The target is a winged helix family transcriptional regulator from Actinomycetes. The site is a largely helical surface with adjoining strands and loops, and the binder is an antibody Fv.

Target sequence: MIKVQEISIDPSTRRAWRAGEEITLSRKEFDLVHALITRAGDIVTRDELMREVWHTSFWTSSKTIDVHLGWVRRKLGDDSRRPHLITTIRGKGLRFEKSSPAA

Starting design: VH: QVQLQHSGGGLEQPGGSLRISCAASGFNIKYFDMSWVRQAPGKGLQWVSTIDYYGGTTHYADSVRGRFTVSRDTSKNMVYLQMNSLRVEDTALYYCVKSFPGPLFWGQGTLVTVSS VL: DIQMTQSPATLSVSPGETVTLSCRASQSIKDWLAWYRHKAGQAPMILVSGASDRESGAPARFSGSGYGTEFTLTITSLQSEDFAVYYCLQDRTVPLTFGQGTKVEVK

In silico complex, binder last:
Amino acid sequence: MIKVQEISIDPSTRRAWRAGEEITLSRKEFDLVHALITRAGDIVTRDELMREVWHTSFWTSSKTIDVHLGWVRRKLGDDSRRPHLITTIRGKGLRFEKSSPAA
Amino acid sequence: QVQLQHSGGGLEQPGGSLRISCAASGFNIKYFDMSWVRQAPGKGLQWVSTIDYYGGTTHYADSVRGRFTVSRDTSKNMVYLQMNSLRVEDTALYYCVKSFPGPLFWGQGTLVTVSS
Amino acid sequence: DIQMTQSPATLSVSPGETVTLSCRASQSIKDWLAWYRHKAGQAPMILVSGASDRESGAPARFSGSGYGTEFTLTITSLQSEDFAVYYCLQDRTVPLTFGQGTKVEVK
């Protein structure tokens, strides 16, 4: 079980919870959250995400990531304008935050 | 780019042992389950073994449990399958597979033949 | 263990036809289903993951659908390279389990 903030995932059963309540993620959503939460506190580059989740080394846009990030944020309860779980690091990638940012 | 390079296949007699291996490049195996899948001549795909990335737990098909051992060396980015007490029905093309998370990525496979 | 059952076992069709292959899981696997095309002497090629997400190397003529226990792969306008064996795979739980395959052969 990997737990960061109110989010928990169990990689062996492919299950996820928000504050103790199980949530249903699509396969790509789970893979995206998994890639980020296993490296919580670190920036995961868009190249890494495209290779690991979408299995491609050639891409001209990562808007597929942004679409799935929007879906993930809704399911995790993360505010897209002021997120506390997943931060977009402009020009670099995404980071799952180890703790909620102070206001 | 992601690559899985096989080595160690060949011919063995029943009761013998063989180790096959898989060198991964383009990704770090410490973040992925790694699996072995085989295809016997004229048969479908059969899962053989998985080593989970999280905690390193190993899983085996009933037909190989107790005879095969999957392992990895994350410092070398290598996956191994030690095959003991080989049987004729273990004859197959063995694939190393990057599995969870994400879709499966397959190596080219290595042939293991078990015959007298 | 989750059993994966494919139908039909064999499909005889002409190039240019549209075909639909079926896969059933013995219990819900949600969208944790993938489709592979396997030609003899080659590694399996992924076509669809997440039940319906066409993979970046897969031709646009392939589409998948389904959720839970019932899944389909549709191939429009069959090409010569599409005469092969197709496998569905669940990877929601270990052990990973494959369907027995559907052979698509020229009529």

Binder residues carry H: for the heavy chain or L: for the light chain, numbered sequentially along each. Unprefixed residues, such as the histidine H34, belong to the target. At the start, the heavy chain rests against P11, F30 and H34, among others, while acidic binder side chains pair with R14, R27 and K28. All structures and binding effects here are computed, and experiments might show something different.

Q: H:K98P puts proline in place of a CDR-H3 lysine that only grazes E52. What is the verdict?

A: Strongly detrimental, by prediction. The mutant has no reliable modelled pose. So slight a contact hardly explains this; proline may instead distort the base of the loop by restricting the backbone and removing its amide hydrogen.

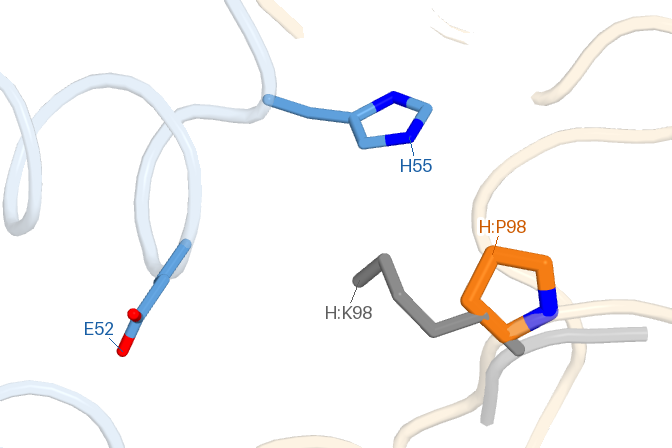
H:K98P laid onto the earlier pose near E52 and H55, with the old side chain gray, the new one orange and target residues blue. These views use one predicted model apiece and draw its polar contacts as dashes; the description keeps to bonds found in a majority of the models.

Q: The framework residue L:S49 hydrogen-bonds to K28. If L:S49G is introduced, what happens to binding?

A: Predicted binding stays put. Glycine makes no lasting contact with the target, which suggests that the serine's bond to K28 contributes little. The serine is retained.

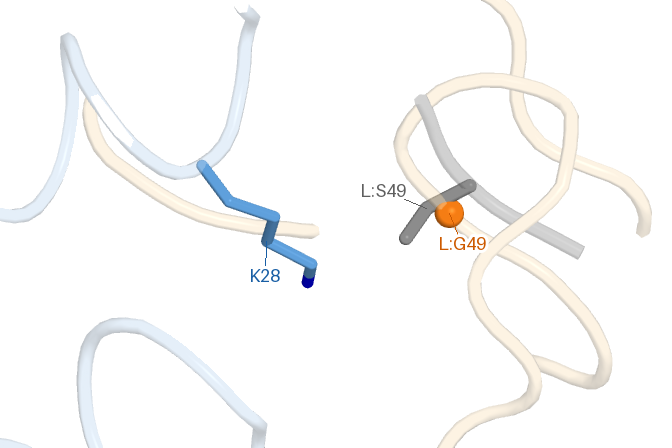
L:S49G beside the target's K28.

Q: Suppose the best design so far acquires H:P101R, replacing a CDR-H3 proline that rests against H34. Which way would binding move?

A: Sharply downward, in the prediction, with no dependable placement on the target. A compact, rigid ring probably both fits H34 and shapes the loop, jobs for which a long, charged arginine is poorly suited.

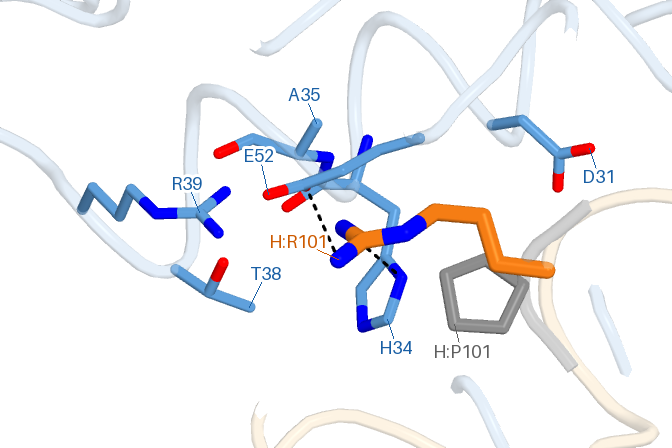
H:P101R among D31, H34, A35, T38, R39 and E52.

Q: L:S56 in CDR-L2 lightly brushes W54, H55 and T56. What is the verdict on L:S56E?

A: Neutral, as modelled, and it is not kept. Glutamate lies against T56 but forms no salt bridge, so its charge apparently adds little.

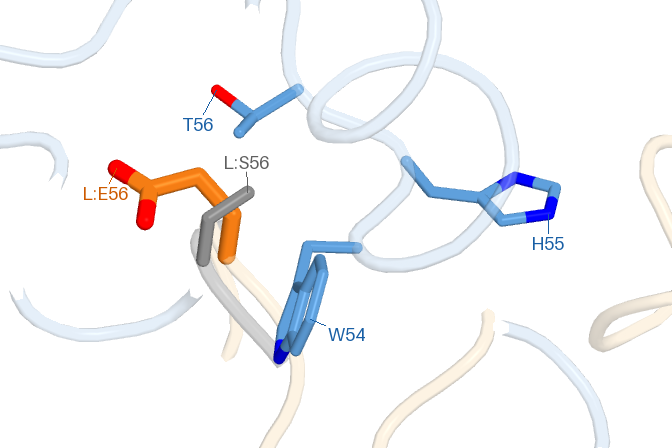
L:S56E with W54, H55 and T56.

Q: L:D53E lengthens a CDR-L2 acid that sits against K28. What happens to binding?

A: It is predicted to hold steady, so aspartate stays. Glutamate keeps the K28 contact and reaches H68 with a hydrogen bond. Any gain may be offset by the cost of ordering a more flexible side chain.

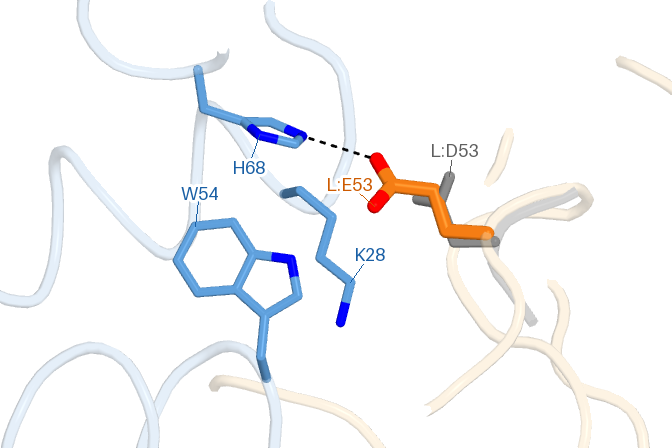
L:D53E with K28, W54 and H68.

Q: H:F100 in CDR-H3 nestles among P11, R14, F30 and H34. With H:F100L, which way would binding move?

A: Downward, according to the prediction, and no trustworthy pose emerges. Leucine is hydrophobic too, but it probably cannot cover this patch as the broad, flat phenyl ring does.

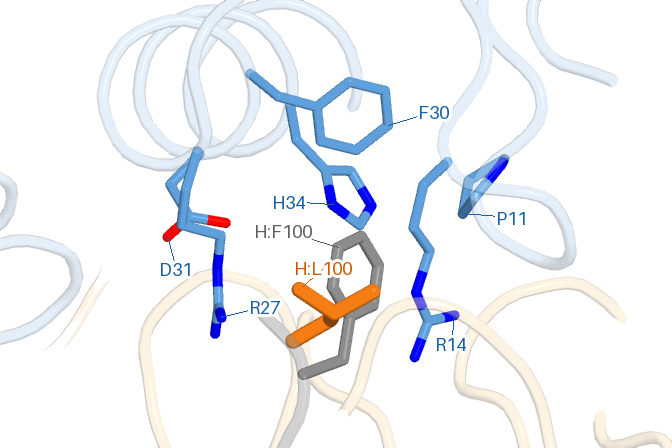
H:F100L among P11, R14, R27, F30, D31 and H34.

Q: L:K30S shortens a CDR-L1 lysine that just reaches T24. What is the verdict?

A: Neutral, by prediction. Serine has no persistent target contact, so this position seems peripheral. The starting design remains the best design so far.

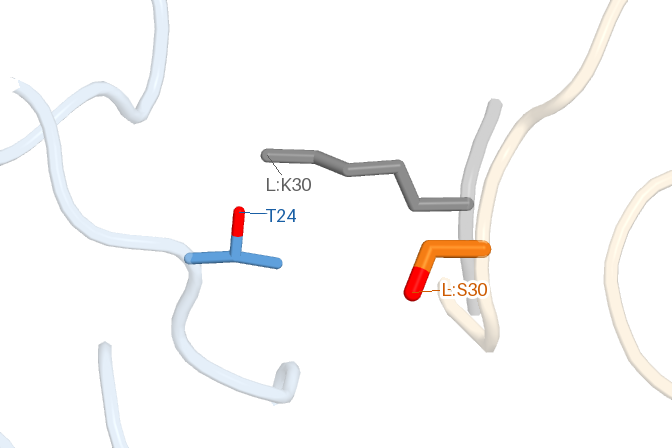
L:K30S near T24.

Q: H:D33 in CDR-H1 forms a salt bridge with R14. What happens to binding with H:D33Y?

A: Predicted binding increases, and this mutant becomes the best design so far. Tyrosine gives up the salt bridge to lie against P11, and the pose shifts. H:Y31 gains hydrogen bonds to D42 and, through its backbone, to T38. H:Y53 trades its packing against P11 and H34 for I2, while H:F100 leaves F30.

Aromatic rings pair well with proline, which may explain the gain, though the rearranged neighbours could contribute as well.

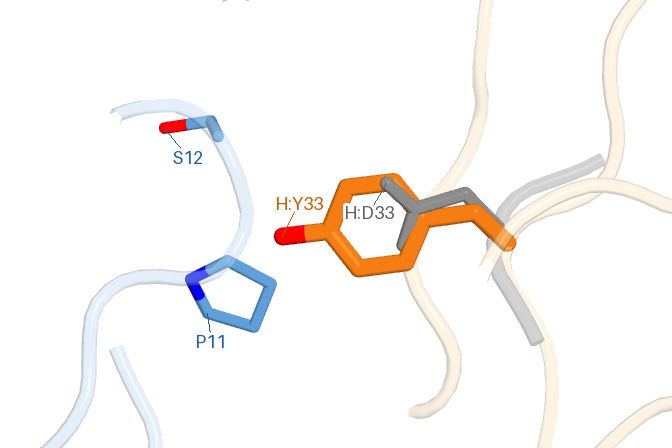
H:D33Y near P11 and S12, with the old binder laid onto the new pose.

Q: H:G102 in CDR-H3 now only skims E52 and H55. If the best design so far acquired H:G102N, which way would binding move?

A: Steeply downward, as computed, without a reliable pose. Glycine's faint contacts do not account for that. The loop may need a backbone shape that favors glycine, or may have no room for a side chain.

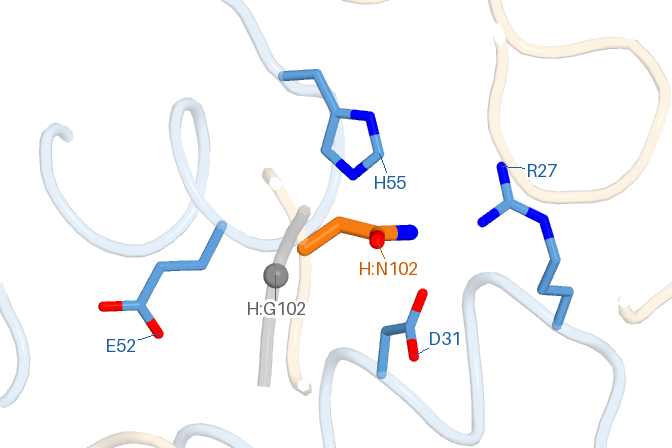
H:G102N laid onto the earlier pose, with R27, D31, E52 and H55.

Q: H:Y33K exchanges the tyrosine lying against P11 for lysine. What is the verdict?

A: Highly detrimental, in the prediction, and the binder cannot be placed with confidence. Lysine has no ring to offer P11, and its positive charge may be unwelcome near R14, the partner of the original aspartate.

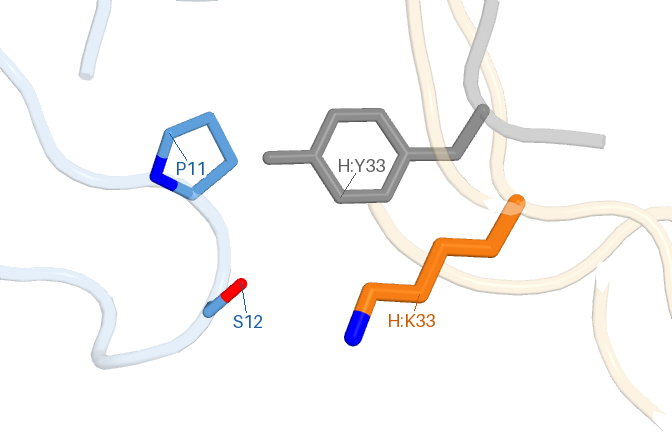
H:Y33K near P11 and S12.

Q: L:G50 in CDR-L2 has only a glancing contact with R27. What happens to binding if L:G50E is introduced?

A: Modelled binding decreases. Glutamate presses against R27 and K28 and forms a salt bridge with K28. Elsewhere, however, H:Y31 loses its bonds to T38 and D42, and H:F100 comes off H34. The added bulk probably nudges the Fv out of position, costing more than the charge pair returns. Glycine stays.

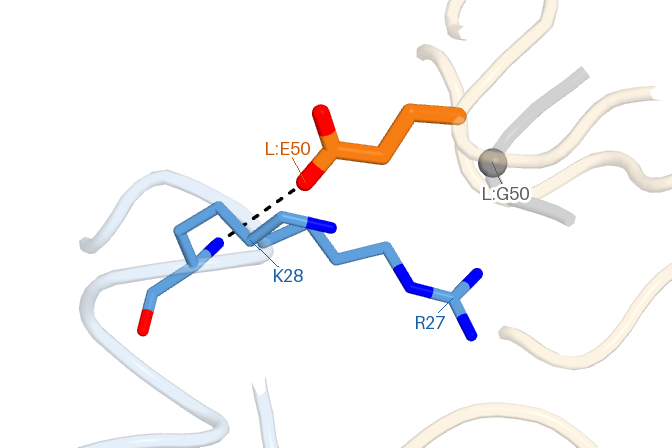
L:G50E beside R27 and K28.

Q: Imagine H:P103Y, which replaces the CDR-H3 proline resting on H55. Which way would binding move?

A: Far downward, by prediction, leaving no credible pose. Tyrosine may be too large for the space beside H55, and it also removes proline's restraint on the loop.

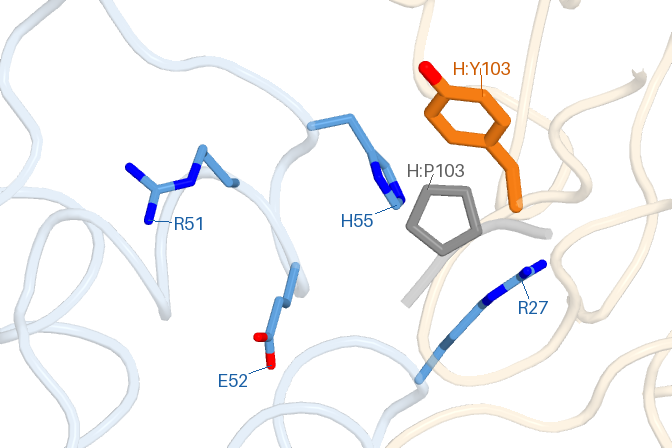
H:P103Y with R27, R51, E52 and H55.

Q: In the current pose, L:S56 hydrogen-bonds to the backbone of H55 and touches T56. What is the verdict on L:S56T?

A: Neutral, as computed, so serine stays. Threonine preserves the hydroxyl and the bond to H55 but not the T56 packing. Since glutamate is also tolerated in the starting design, this position appears permissive.

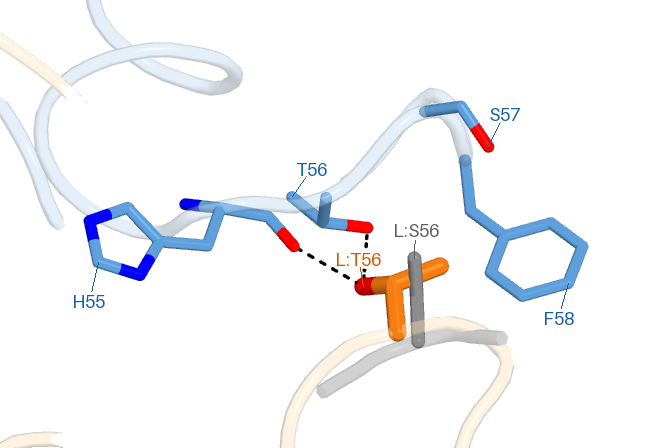
L:S56T with H55, T56, S57 and F58.

Q: H:Y53 in CDR-H2 leans on I2 and hydrogen-bonds to H34. What happens to binding with H:Y53S?

A: Predicted binding increases greatly, making this mutant, which also carries H:D33Y, the best design so far. Serine merely brushes I2 and T38, but H:Y33 now packs against H34 as well as P11. A plausible reading is that the two tyrosines crowd each other, and shrinking one lets the other settle in.

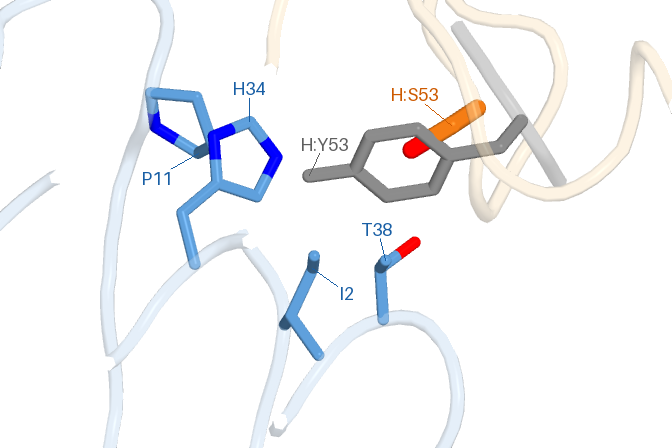
H:Y53S with I2, P11, H34 and T38.

Q: L:R92 in CDR-L3 lies against R14. If the best design so far acquired L:R92K, which way would binding move?

A: Probably nowhere; the prediction is flat and arginine stays. Lysine only skims P11, S12, T13 and R14, suggesting that the arginine's closer packing is dispensable.

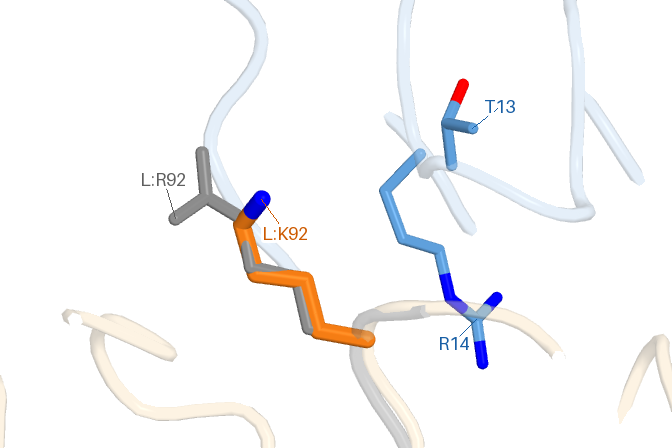
L:R92K near T13 and R14.

Q: H:Y33 now spans P11 and H34. What is the verdict on H:Y33I?

A: Detrimental, as modelled. Isoleucine keeps P11 but loses H34. Tyrosine thus outperforms aspartate, lysine and isoleucine here, which suggests that the reach and flat face of its ring matter beyond simple hydrophobicity.

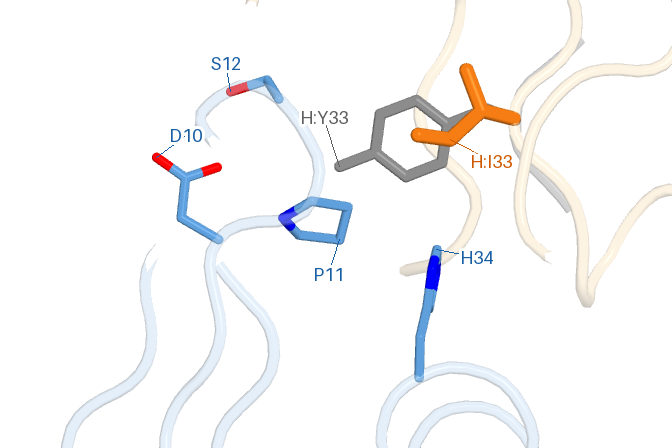
H:Y33I with D10, P11, S12 and H34.

Q: H:F100H changes the ring that now sits against P11 and R14. What happens to binding?

A: It is predicted to fall sharply. Histidine keeps both contacts and adds a hydrogen bond to the backbone of P11. Yet H:Y31 loses its bonds to T38 and D42, and L:S49 loses the bond it has by now formed with H55. A smaller, more polar ring is probably costlier to bury and may seat the whole Fv differently.

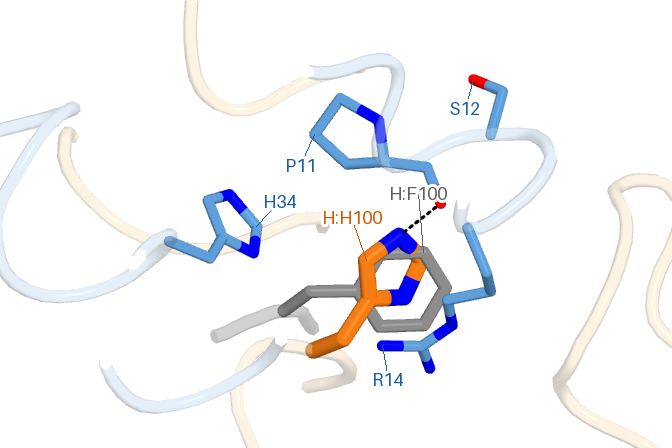
H:F100H with P11, S12, R14 and H34.

Q: Suppose that same phenylalanine, against P11 and R14, undergoes H:F100M instead. Which way would binding move?

A: Downward, in the prediction. Methionine still touches both residues, and L:D91 gains a salt bridge with R14, but the bonds from the H:Y31 backbone to T38 and from L:S49 to H55 disappear. Taken with leucine and histidine, this suggests a need for a side chain that is both aromatic and nonpolar. Phenylalanine stays.

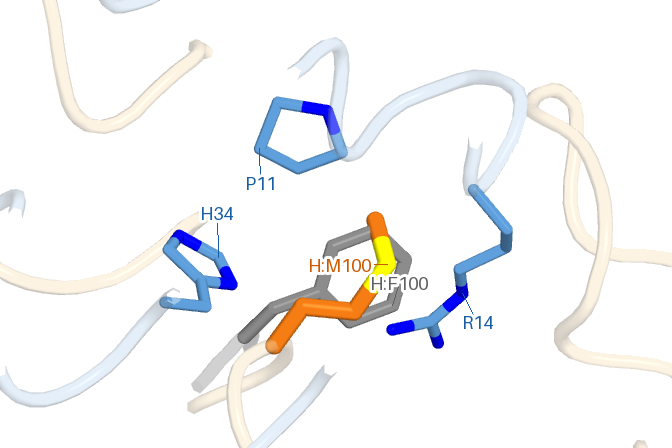
H:F100M with P11, R14 and H34.

The best design overall is H:D33Y/H:Y53S, which is predicted to bind far better than the starting design.

Final design: VH: QVQLQHSGGGLEQPGGSLRISCAASGFNIKYFYMSWVRQAPGKGLQWVSTIDSYGGTTHYADSVRGRFTVSRDTSKNMVYLQMNSLRVEDTALYYCVKSFPGPLFWGQGTLVTVSS VL: DIQMTQSPATLSVSPGETVTLSCRASQSIKDWLAWYRHKAGQAPMILVSGASDRESGAPARFSGSGYGTEFTLTITSLQSEDFAVYYCLQDRTVPLTFGQGTKVEVK

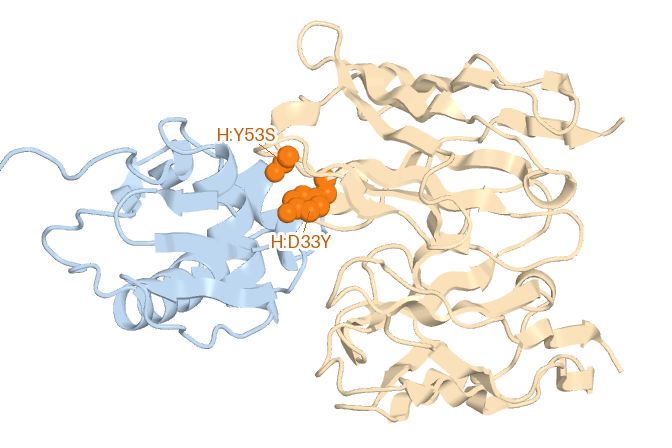
The whole final complex, with the target pale blue, the binder pale orange and the side chains of H:D33Y/H:Y53S as orange spheres.

Against this target, the predictions favor aromatic coverage of P11, R14 and H34: tyrosine at H:33, phenylalanine at H:100, and a small neighbour such as serine at H:53 that appears to leave the tyrosine room. They also favor preserving CDR-H3, with H:P101 against H34 and A35, glycine at H:102, and H:P103 against H55. The bonds from H:Y31 to T38 and D42 accompany the better designs, although no replacement tests that residue directly.

In the modelled complex, the light chain sets L:W32 against R14, R27, F30 and D31, and pairs the acidic L:D53 with R27 and K28. The replacements tried at L:30, L:49, L:53, L:56 and L:92 make little predicted difference. The predictions argue against proline at H:98, larger side chains at H:101 through H:103, charged or aliphatic substitutes for H:Y33, polar or aliphatic substitutes for H:F100, and glutamate at L:50. They also disfavor gaining a local hydrogen bond or salt bridge at the expense of the fit across the rest of the site.